# Fitting a minibinder to the helical surface of a hemerythrin-like protein

A helical surface that mixes small hydrophobic patches with acidic side chains poses an awkward chemical problem. A binder has to cover the nonpolar atoms while leaving the nearby charges with water or a suitable partner. The target here, a hemerythrin-like domain-containing protein from a Gammaproteobacteria bacterium, presented such a surface to a 74-residue minibinder.

Target sequence: MPSLPFWTPRLSVGNALLDAQHITLLELSREMLRILADRPRNNEAIYVLLRDIAECYESHGELEEQVLALDGSAALYEHRRRAELIRTELREQLASAKENTTDRTALAAAVGAWIDHHIGELRSPLAGS

Starting binder: DYLKLKPGETLIIPIGDDIFYVNSIIRLDPSENDPKRLKLVVVHEKKGEYTPFIVDLKKEPTIEEVKEILKKYQ

Predicted complex (target, then binder):
Amino acid sequence: MPSLPFWTPRLSVGNALLDAQHITLLELSREMLRILADRPRNNEAIYVLLRDIAECYESHGELEEQVLALDGSAALYEHRRRAELIRTELREQLASAKENTTDRTALAAAVGAWIDHHIGELRSPLAGS
Amino acid sequence: DYLKLKPGETLIIPIGDDIFYVNSIIRLDPSENDPKRLKLVVVHEKKGEYTPFIVDLKKEPTIEEVKEILKKYQ
Repeated sequence: MPSLPFWTPRLSVGNALLDAQHITLLELSREMLRILADRPRNNEAIYVLLRDIAECYESHGELEEQVLALDGSAALYEHRRRAELIRTELREQLASAKENTTDRTALAAAVGAWIDHHIGELRSPLAGS
Repeated sequence: DYLKLKPGETLIIPIGDDIFYVNSIIRLDPSENDPKRLKLVVVHEKKGEYTPFIVDLKKEPTIEEVKEILKKYQ
């Protein structure tokens, strides 16, 4: 099971709305990893939580694009590309969860990778430095 | 009225000179079938400083109940 960081002020991007969304994504992801490791297995919980994760990434991506566009950042193309990769994987995992065919090891790895990709973007010019 | 936020949606609640940025998430209890357990994810802005905190809830709160919770953090 991947280990997720706890949010600290060092992860702040200087925008309270984005910061709150980052904390929410981390907590949703941590809850997903807990459920994937837990017994008894709860397929409904996987689907419900994954849907919430997907909605959060969608809302977050929209706000991040607005911020990057206002700054005229060259990072906007890479942000869109990476966001689309996460979105595509989320759609695939949602389909599997809805059919109760989730590969729990693969989903746990994907959840960790989505955070790792997104935390990597947080250390990029989006933080306004 | 009950707090109704989509994941990632933020409710901004000013209380006095403080501003609270509130998200909510469902916390699922593995020992129960009820998907309605909630956390509040909050960023508290006071005098330009941001302090995050999380509140575990056992049921969906009303907006008034959220405000009462937030006042404890001022």

All structures and binding effects described here were computed, and none was measured in an experiment.

In the starting model, the binder laid a β-sheet across the target helix that carries Ala16, Leu17, Ala20, Ile23, Thr24 and Glu27. A binder loop near the N-terminus reached target Asp52, Glu55 and Cys56, and binder Lys39 formed a salt bridge with target Glu27. Each variant was made from the best design so far and compared with it.

## The second strand and the binder's loops

The first variant carried Arg27Glu in the second strand, where the arginine had only grazed target Glu31. Computed binding went up, and the edit was kept. The new glutamate rested against Glu31 despite their like charges. Binder Arg37 gained a salt bridge to that same residue, while binder Ile25 reached target Thr24 and binder Leu28 reached target Val48. Closer packing and the new ion pair probably outweighed the repulsion.

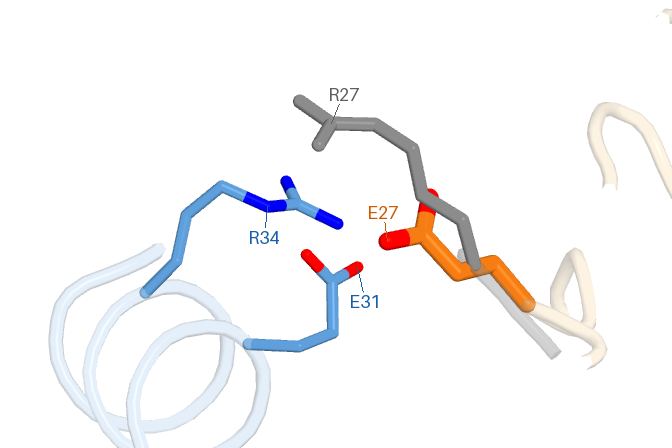
Arg27Glu is shown beside target Glu31 and Arg34, with the old side chain in gray, the new one in orange and target residues in blue. Only one of the repeated predictions is pictured each time, with dashes for its possible hydrogen bonds; the text counts only contacts that most of the models share.

Two loop edits, Pro7Lys and Glu32Asp, came together. The proline had lain against target Asp52, Glu55 and Cys56, whereas binder Glu32 had no lasting contact. Predicted affinity was much lower. The lysine touched Asp52 and Glu55 without forming a salt bridge and missed Cys56, and binder Arg37 lost its bridge to target Glu31. Removing the proline was the likelier cause, although the two edits were not separated.

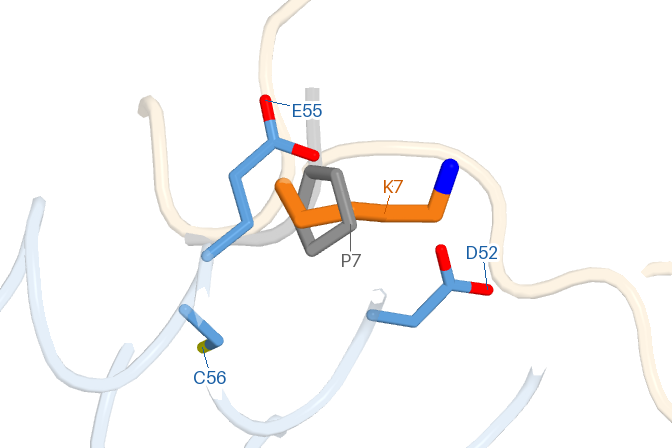
Pro7Lys is shown with target Asp52, Glu55 and Cys56.

Asn23Phe replaced a second-strand residue that touched target Ala20 and hydrogen-bonded to target Thr24. The edit was predicted to impair binding. The ring met target Leu17 and Ala20, but the binder shifted, and the backbone of its Gly8 lost a hydrogen bond to target Gln21. Added hydrophobic surface apparently could not replace polar bonds that helped position the binder.

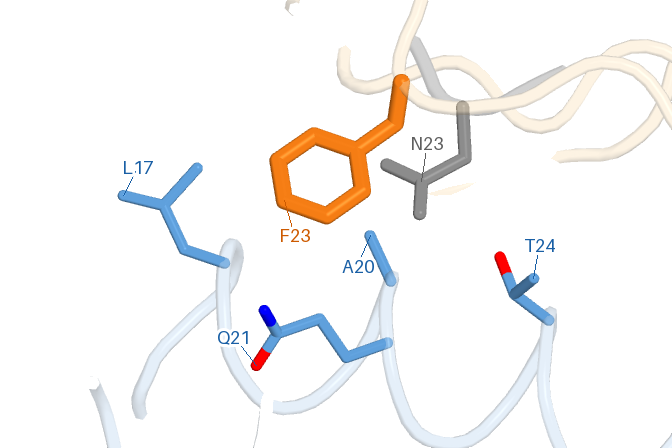
Asn23Phe appears among target Leu17, Ala20, Gln21 and Thr24.

On the same strand, Ile25Thr was paired with Glu27Tyr. The isoleucine had contacted target Thr24, Glu27 and Leu28, and the binder's glutamate had contacted target Glu31. Computed binding stayed about level, so neither edit was adopted. Threonine still reached target Thr24 and Leu28, while tyrosine only brushed Glu31. The edits may each have been neutral, or their effects may have cancelled.

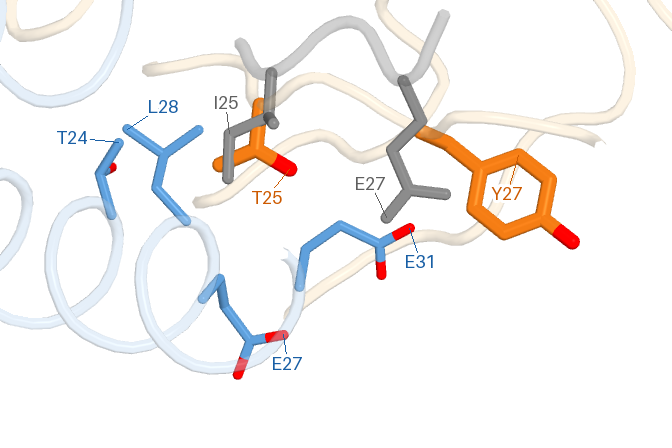
Ile25Thr and Glu27Tyr are drawn with target Thr24, Glu27, Leu28 and Glu31.

## The face of the sheet and the N-terminal loop

Val41Pro altered the third strand where valine sat against target Ile23. The predicted effect was negative. Proline made only glancing contact with target Thr24 and Leu28, and the binder settled into a different position. Proline lacks the backbone NH used in strand pairing, so it may have distorted the sheet as well as giving up the contact with Ile23.

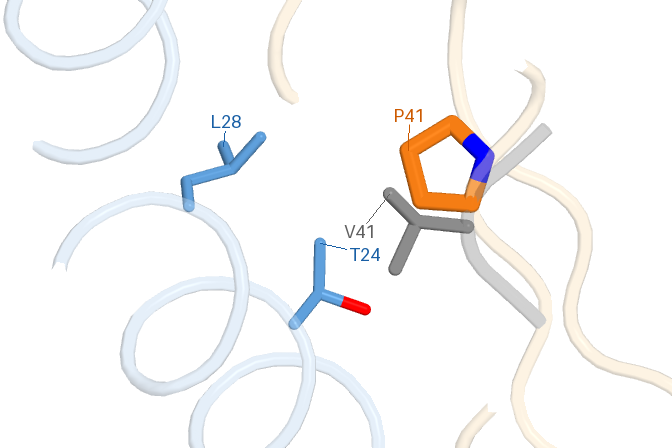
Val41Pro is shown near target Thr24 and Leu28, with the old binder laid onto the new pose.

Another variant combined Pro7Ile with Gly8Leu, replacing both the proline beside target Asp52, Glu55 and Cys56 and the glycine bonded to target Gln21. Computed binding went down. Isoleucine kept only Cys56, leucine found no steady partner, and the binder moved, losing contacts with target Ala16 and Leu17. Proline and glycine have unusual backbone preferences, and the pair probably gave the loop a shape that these replacements could not reproduce.

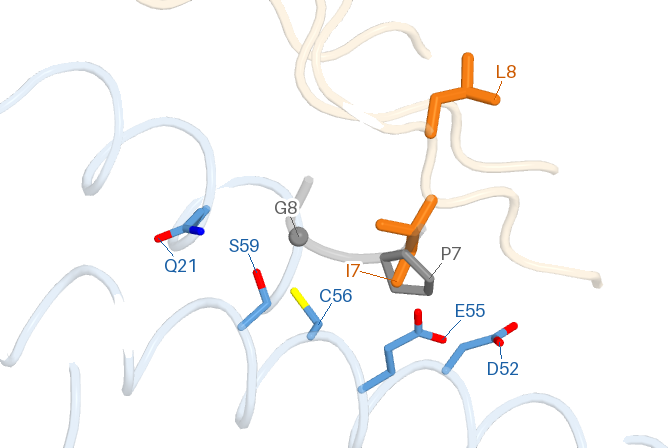
Pro7Ile and Gly8Leu appear with target Gln21, Asp52, Glu55, Cys56 and Ser59.

Val41Glu exchanged the valine next to target Ile23 for an acidic residue. It was expected to hurt badly. No reliable arrangement of the complex emerged, so there were no new contacts to interpret. A plausible reason was the cost of burying a carboxylate beside nonpolar Ile23 and close to the target's own Glu27.

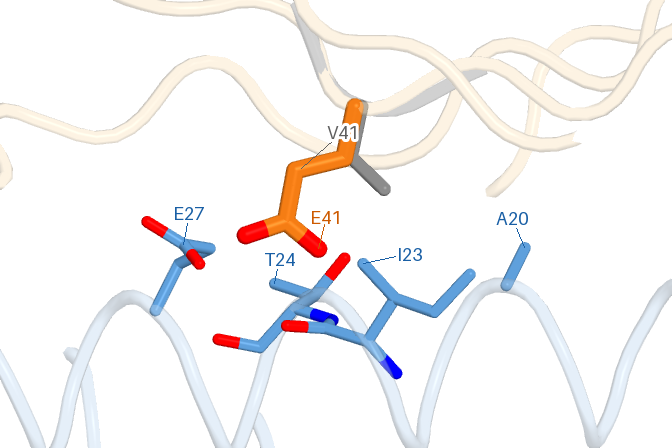
The Val41Glu variant is laid onto the earlier design's pose, beside target Ala20, Ile23, Thr24 and Glu27.

Ile12Phe in the first strand was tried with Ile54Val in the fourth. These isoleucines had touched target Leu17 and Glu27, respectively. Predicted affinity was lower. The phenylalanine held no steady contact, and the valine merely skimmed target Ile23. Both positions had lost their packing partners, so either edit could have been responsible.

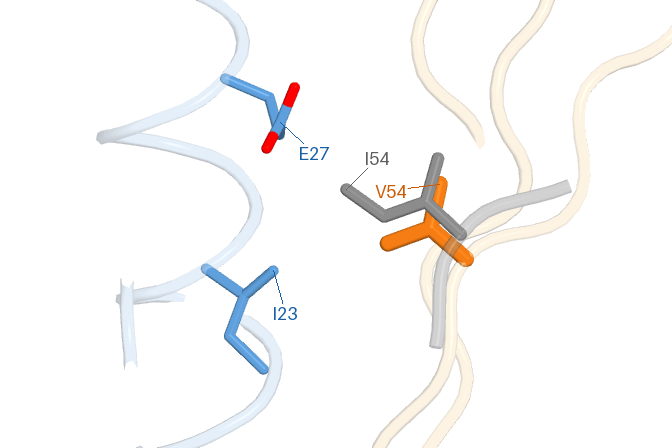
Ile54Val is shown with target Ile23 and Glu27.

Ile25Val removed one carbon from the second-strand side chain that met target Thr24, Glu27 and Leu28. The edit was predicted to improve binding and joined Arg27Glu in the best design so far. Valine stayed against target Thr24 and Leu28. Binder Leu28 gained target Ala45, and binder Val43 gained target Ala16 and Asp19, although the salt bridge from binder Arg37 disappeared. The smaller side chain may have let the sheet sit more snugly along the helix.

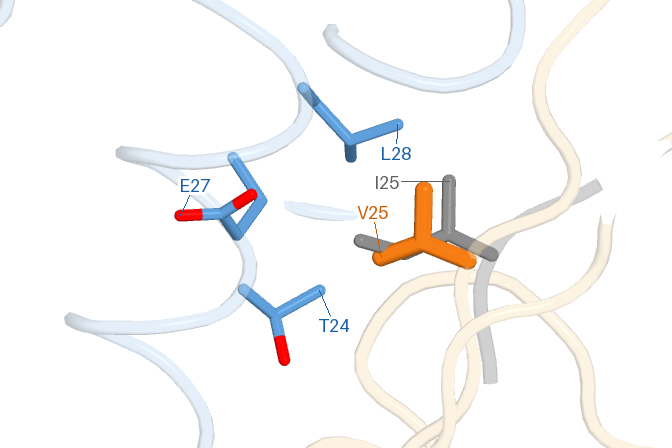
Ile25Val is drawn beside target Thr24, Glu27 and Leu28.

Pro7Phe placed an aromatic ring at the loop position facing target Asp52, Glu55 and Cys56. Computed binding went down sharply. Of those partners only Asp52 remained, binder Gly8 lost its bond to target Gln21, and binder Val25 came away from target Thr24 and Leu28. As a lone edit, it strengthened the inference that proline set the loop's shape and supported contacts beyond its own.

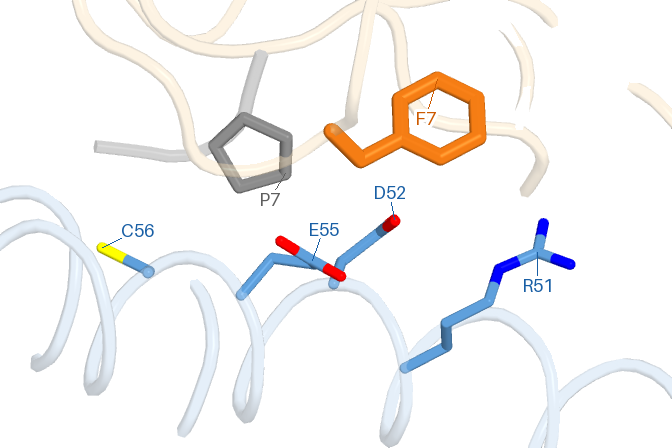
Pro7Phe appears with target Arg51, Asp52, Glu55 and Cys56.

## The fourth strand

Pro30Ile and Pro52Tyr changed a loop proline with no steady target contact and a fourth-strand proline lying against target Trp7 and Ile23. The predicted effect was roughly neutral, and the pair was left behind. The isoleucine also found no partner, and the tyrosine touched the same residues as its predecessor. Position 52 seemed to have room for a larger side chain, with no evident reward for it.

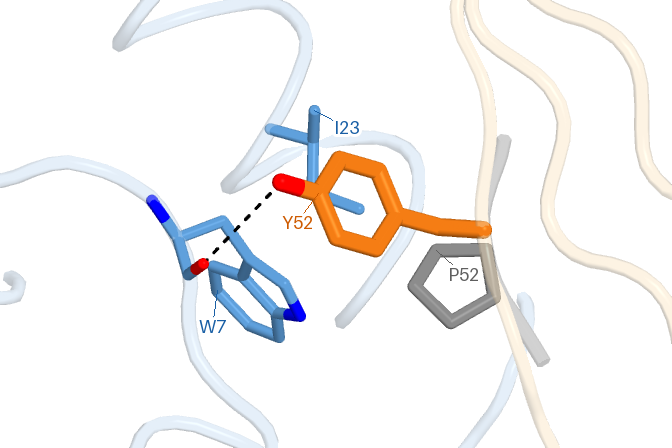
Pro52Tyr is shown next to target Trp7 and Ile23.

Ile54Met swapped the branched side chain resting on target Glu27 for an unbranched one. Predicted affinity was far lower. Methionine still touched Glu27, so the contacts did not explain the drop. One possibility was that the stiffer isoleucine, which suits β-strands well, held a shape that flexible methionine could not.

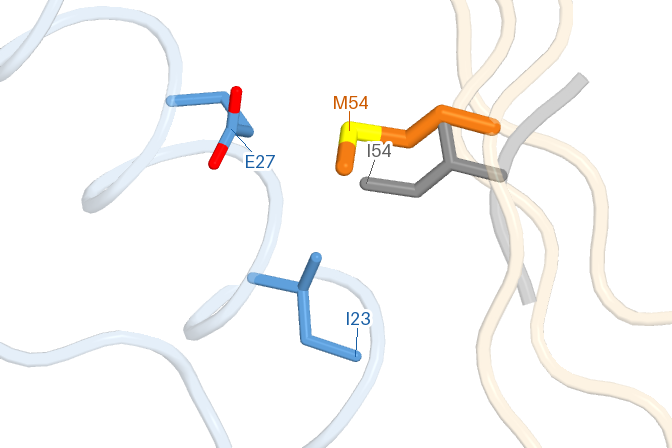
Ile54Met is drawn with target Ile23 and Glu27.

Tyr50Leu replaced a ring that covered target Gly14, Asn15 and Ala16, where a loop runs into the helix. This edit was expected to help, and it was carried forward. Leucine kept Gly14 and Ala16 and let go of Asn15. No added contact accounted for the gain, but a smaller aliphatic group may have fitted better against the glycine and alanine.

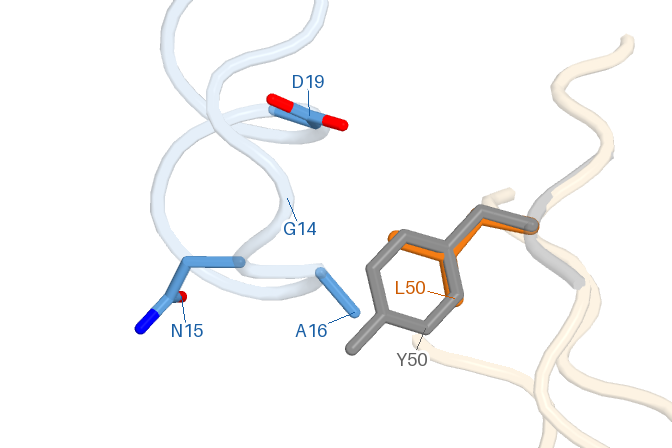
Tyr50Leu appears beside target Gly14, Asn15, Ala16 and Asp19.

## The central target helix and its flanks

In the third strand, Val43Ala shortened a side chain that spanned target Ala16, Asp19 and Ala20. The predicted effect was strongly negative. Alanine reached only Ala20. Some contacts formed elsewhere, but binder Pro7 lost target Cys56 and binder Gly8 lost its bond to target Gln21. Valine's methyl groups probably filled the shallow space over the target's alanines.

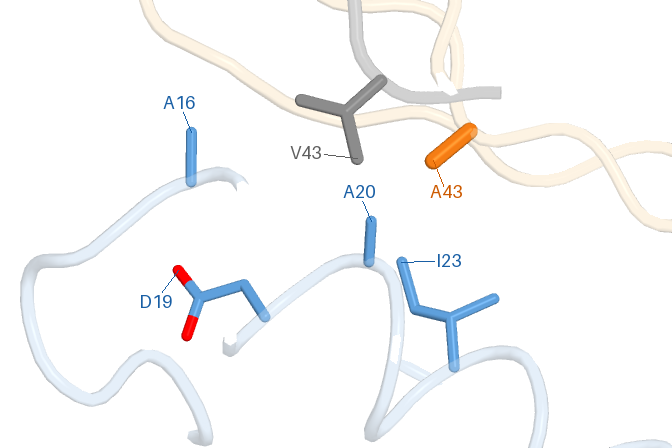
Val43Ala is shown with target Ala16, Asp19, Ala20 and Ile23.

Thr10Phe enlarged a loop residue that leaned on target Leu17. Computed binding went down a long way. The ring touched target Ala20 and Gln21 as well as Leu17, yet binder Pro7, Asn23 and Val25 each lost a contact. It may have acted as a wedge, gaining local packing at the expense of the wider fit.

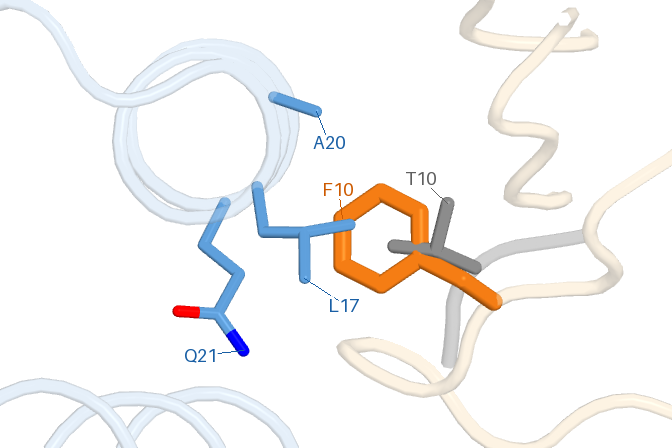
Thr10Phe is drawn among target Leu17, Ala20 and Gln21.

Val25Trp returned to the second strand, where the valine touched target Thr24, Leu28 and, in this comparison, Glu27. It was predicted to impair binding severely. Tryptophan contacted target Glu27 and Leu28 but not Thr24, and the salt bridge from binder Lys39 to target Glu27 was lost. Together with Ile25Val, this suggested a tight space suited to a compact side chain.

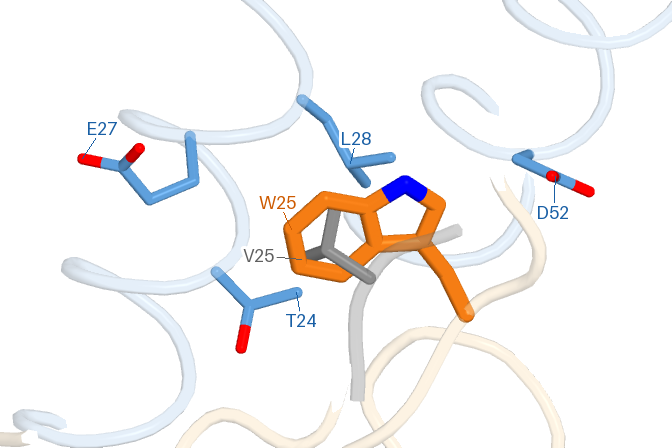
Val25Trp appears with target Thr24, Glu27, Leu28 and Asp52.

Pro7Arg brought a positive charge to the loop position beside target Asp52, Glu55 and Cys56. Predicted affinity was much lower. Arginine formed a salt bridge with Asp52 and touched Glu55, but it also lay against the like-charged target Arg51. The binder shifted, and its Gly8 lost the bond to target Gln21. The ion pair apparently could not make up for the loop geometry that proline had supplied.

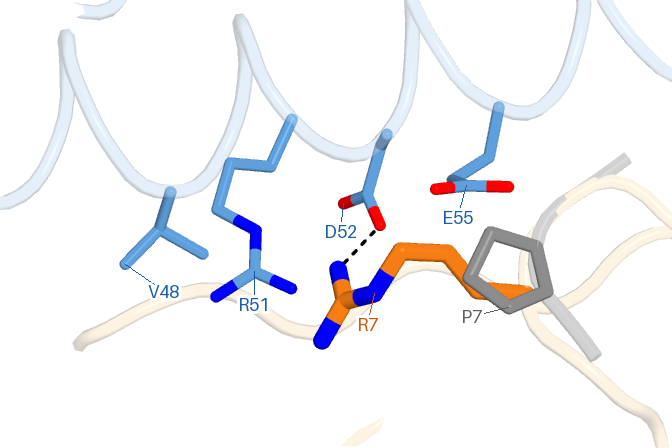
Pro7Arg is shown near target Val48, Arg51, Asp52 and Glu55, with the old binder laid onto the new pose.

Glu27Leu was combined with Pro52Ala. The binder's glutamate had rested against target Glu31, and the proline against target Ile23. Computed binding went up, and both edits were kept. Leucine preserved the contact with Glu31 without a like charge, while alanine touched target Trp7 in place of Ile23. Relief of repulsion was a reasonable explanation, but neither edit was tested alone, so the credit belonged to the pair.

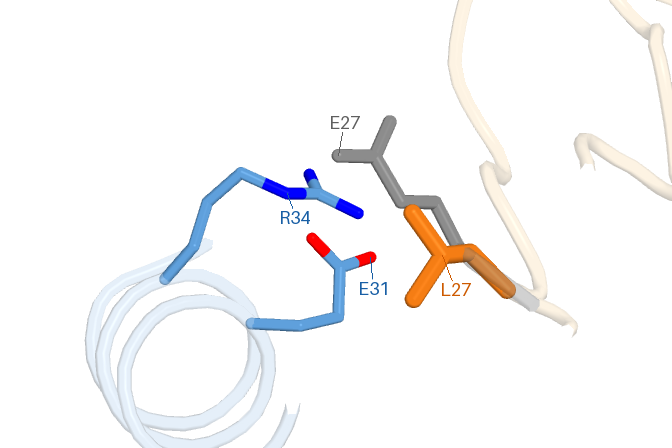
Glu27Leu is drawn beside target Glu31 and Arg34.

## The interface as a whole

The best design overall differed from the start by Ile25Val, Arg27Leu (by way of glutamate), Tyr50Leu and Pro52Ala. Its predicted affinity was far higher than that of the starting binder, and its interface was modelled with confidence.

Final binder: DYLKLKPGETLIIPIGDDIFYVNSVILLDPSENDPKRLKLVVVHEKKGELTAFIVDLKKEPTIEEVKEILKKYQ

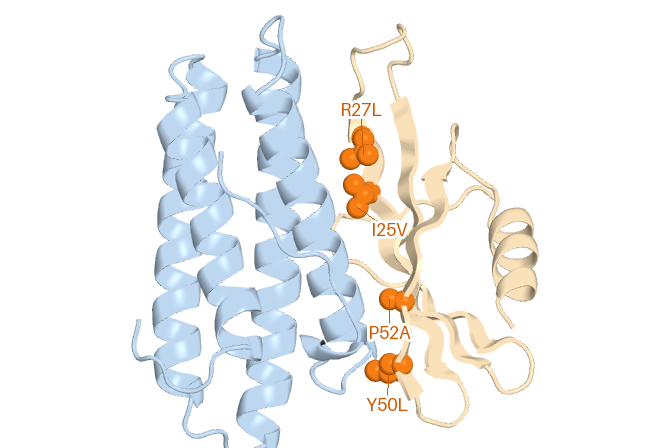
The whole final complex is shown with the target in pale blue, the binder in pale orange and the side chains that differ from the start as orange spheres.

The predictions favored a sheet of compact, nonpolar side chains lying close to the target helix. Binder Val25 covered target Thr24 and Leu28, Val41 met target Ile23, Val43 sat over target Ala16, Asp19 and Ala20, and Ile54 rested on target Glu27. Toward the edges, leucine was preferred to tyrosine at binder position 50, and Leu27 with Ala52 was favored as a pair.

Around that sheet, the favored design kept binder Pro7 and Gly8, with their packing near target Cys56 and backbone bond to target Gln21. It also kept the hydrogen bond from binder Asn23 to target Thr24. The salt bridge from binder Lys39 to target Glu27 and the backbone bond from binder Leu28 to target Arg34 remained too, though neither position was edited.

The predictions argued against replacing binder Pro7, even with a charge complementary to the nearby acids, and against aromatic bulk at binder positions 10, 23 and 25. They also disfavored proline or glutamate at 41, alanine at 43 and methionine at 54. On this surface, they favored modest side chains that preserved the fit of the whole sheet over large ones that added a local contact.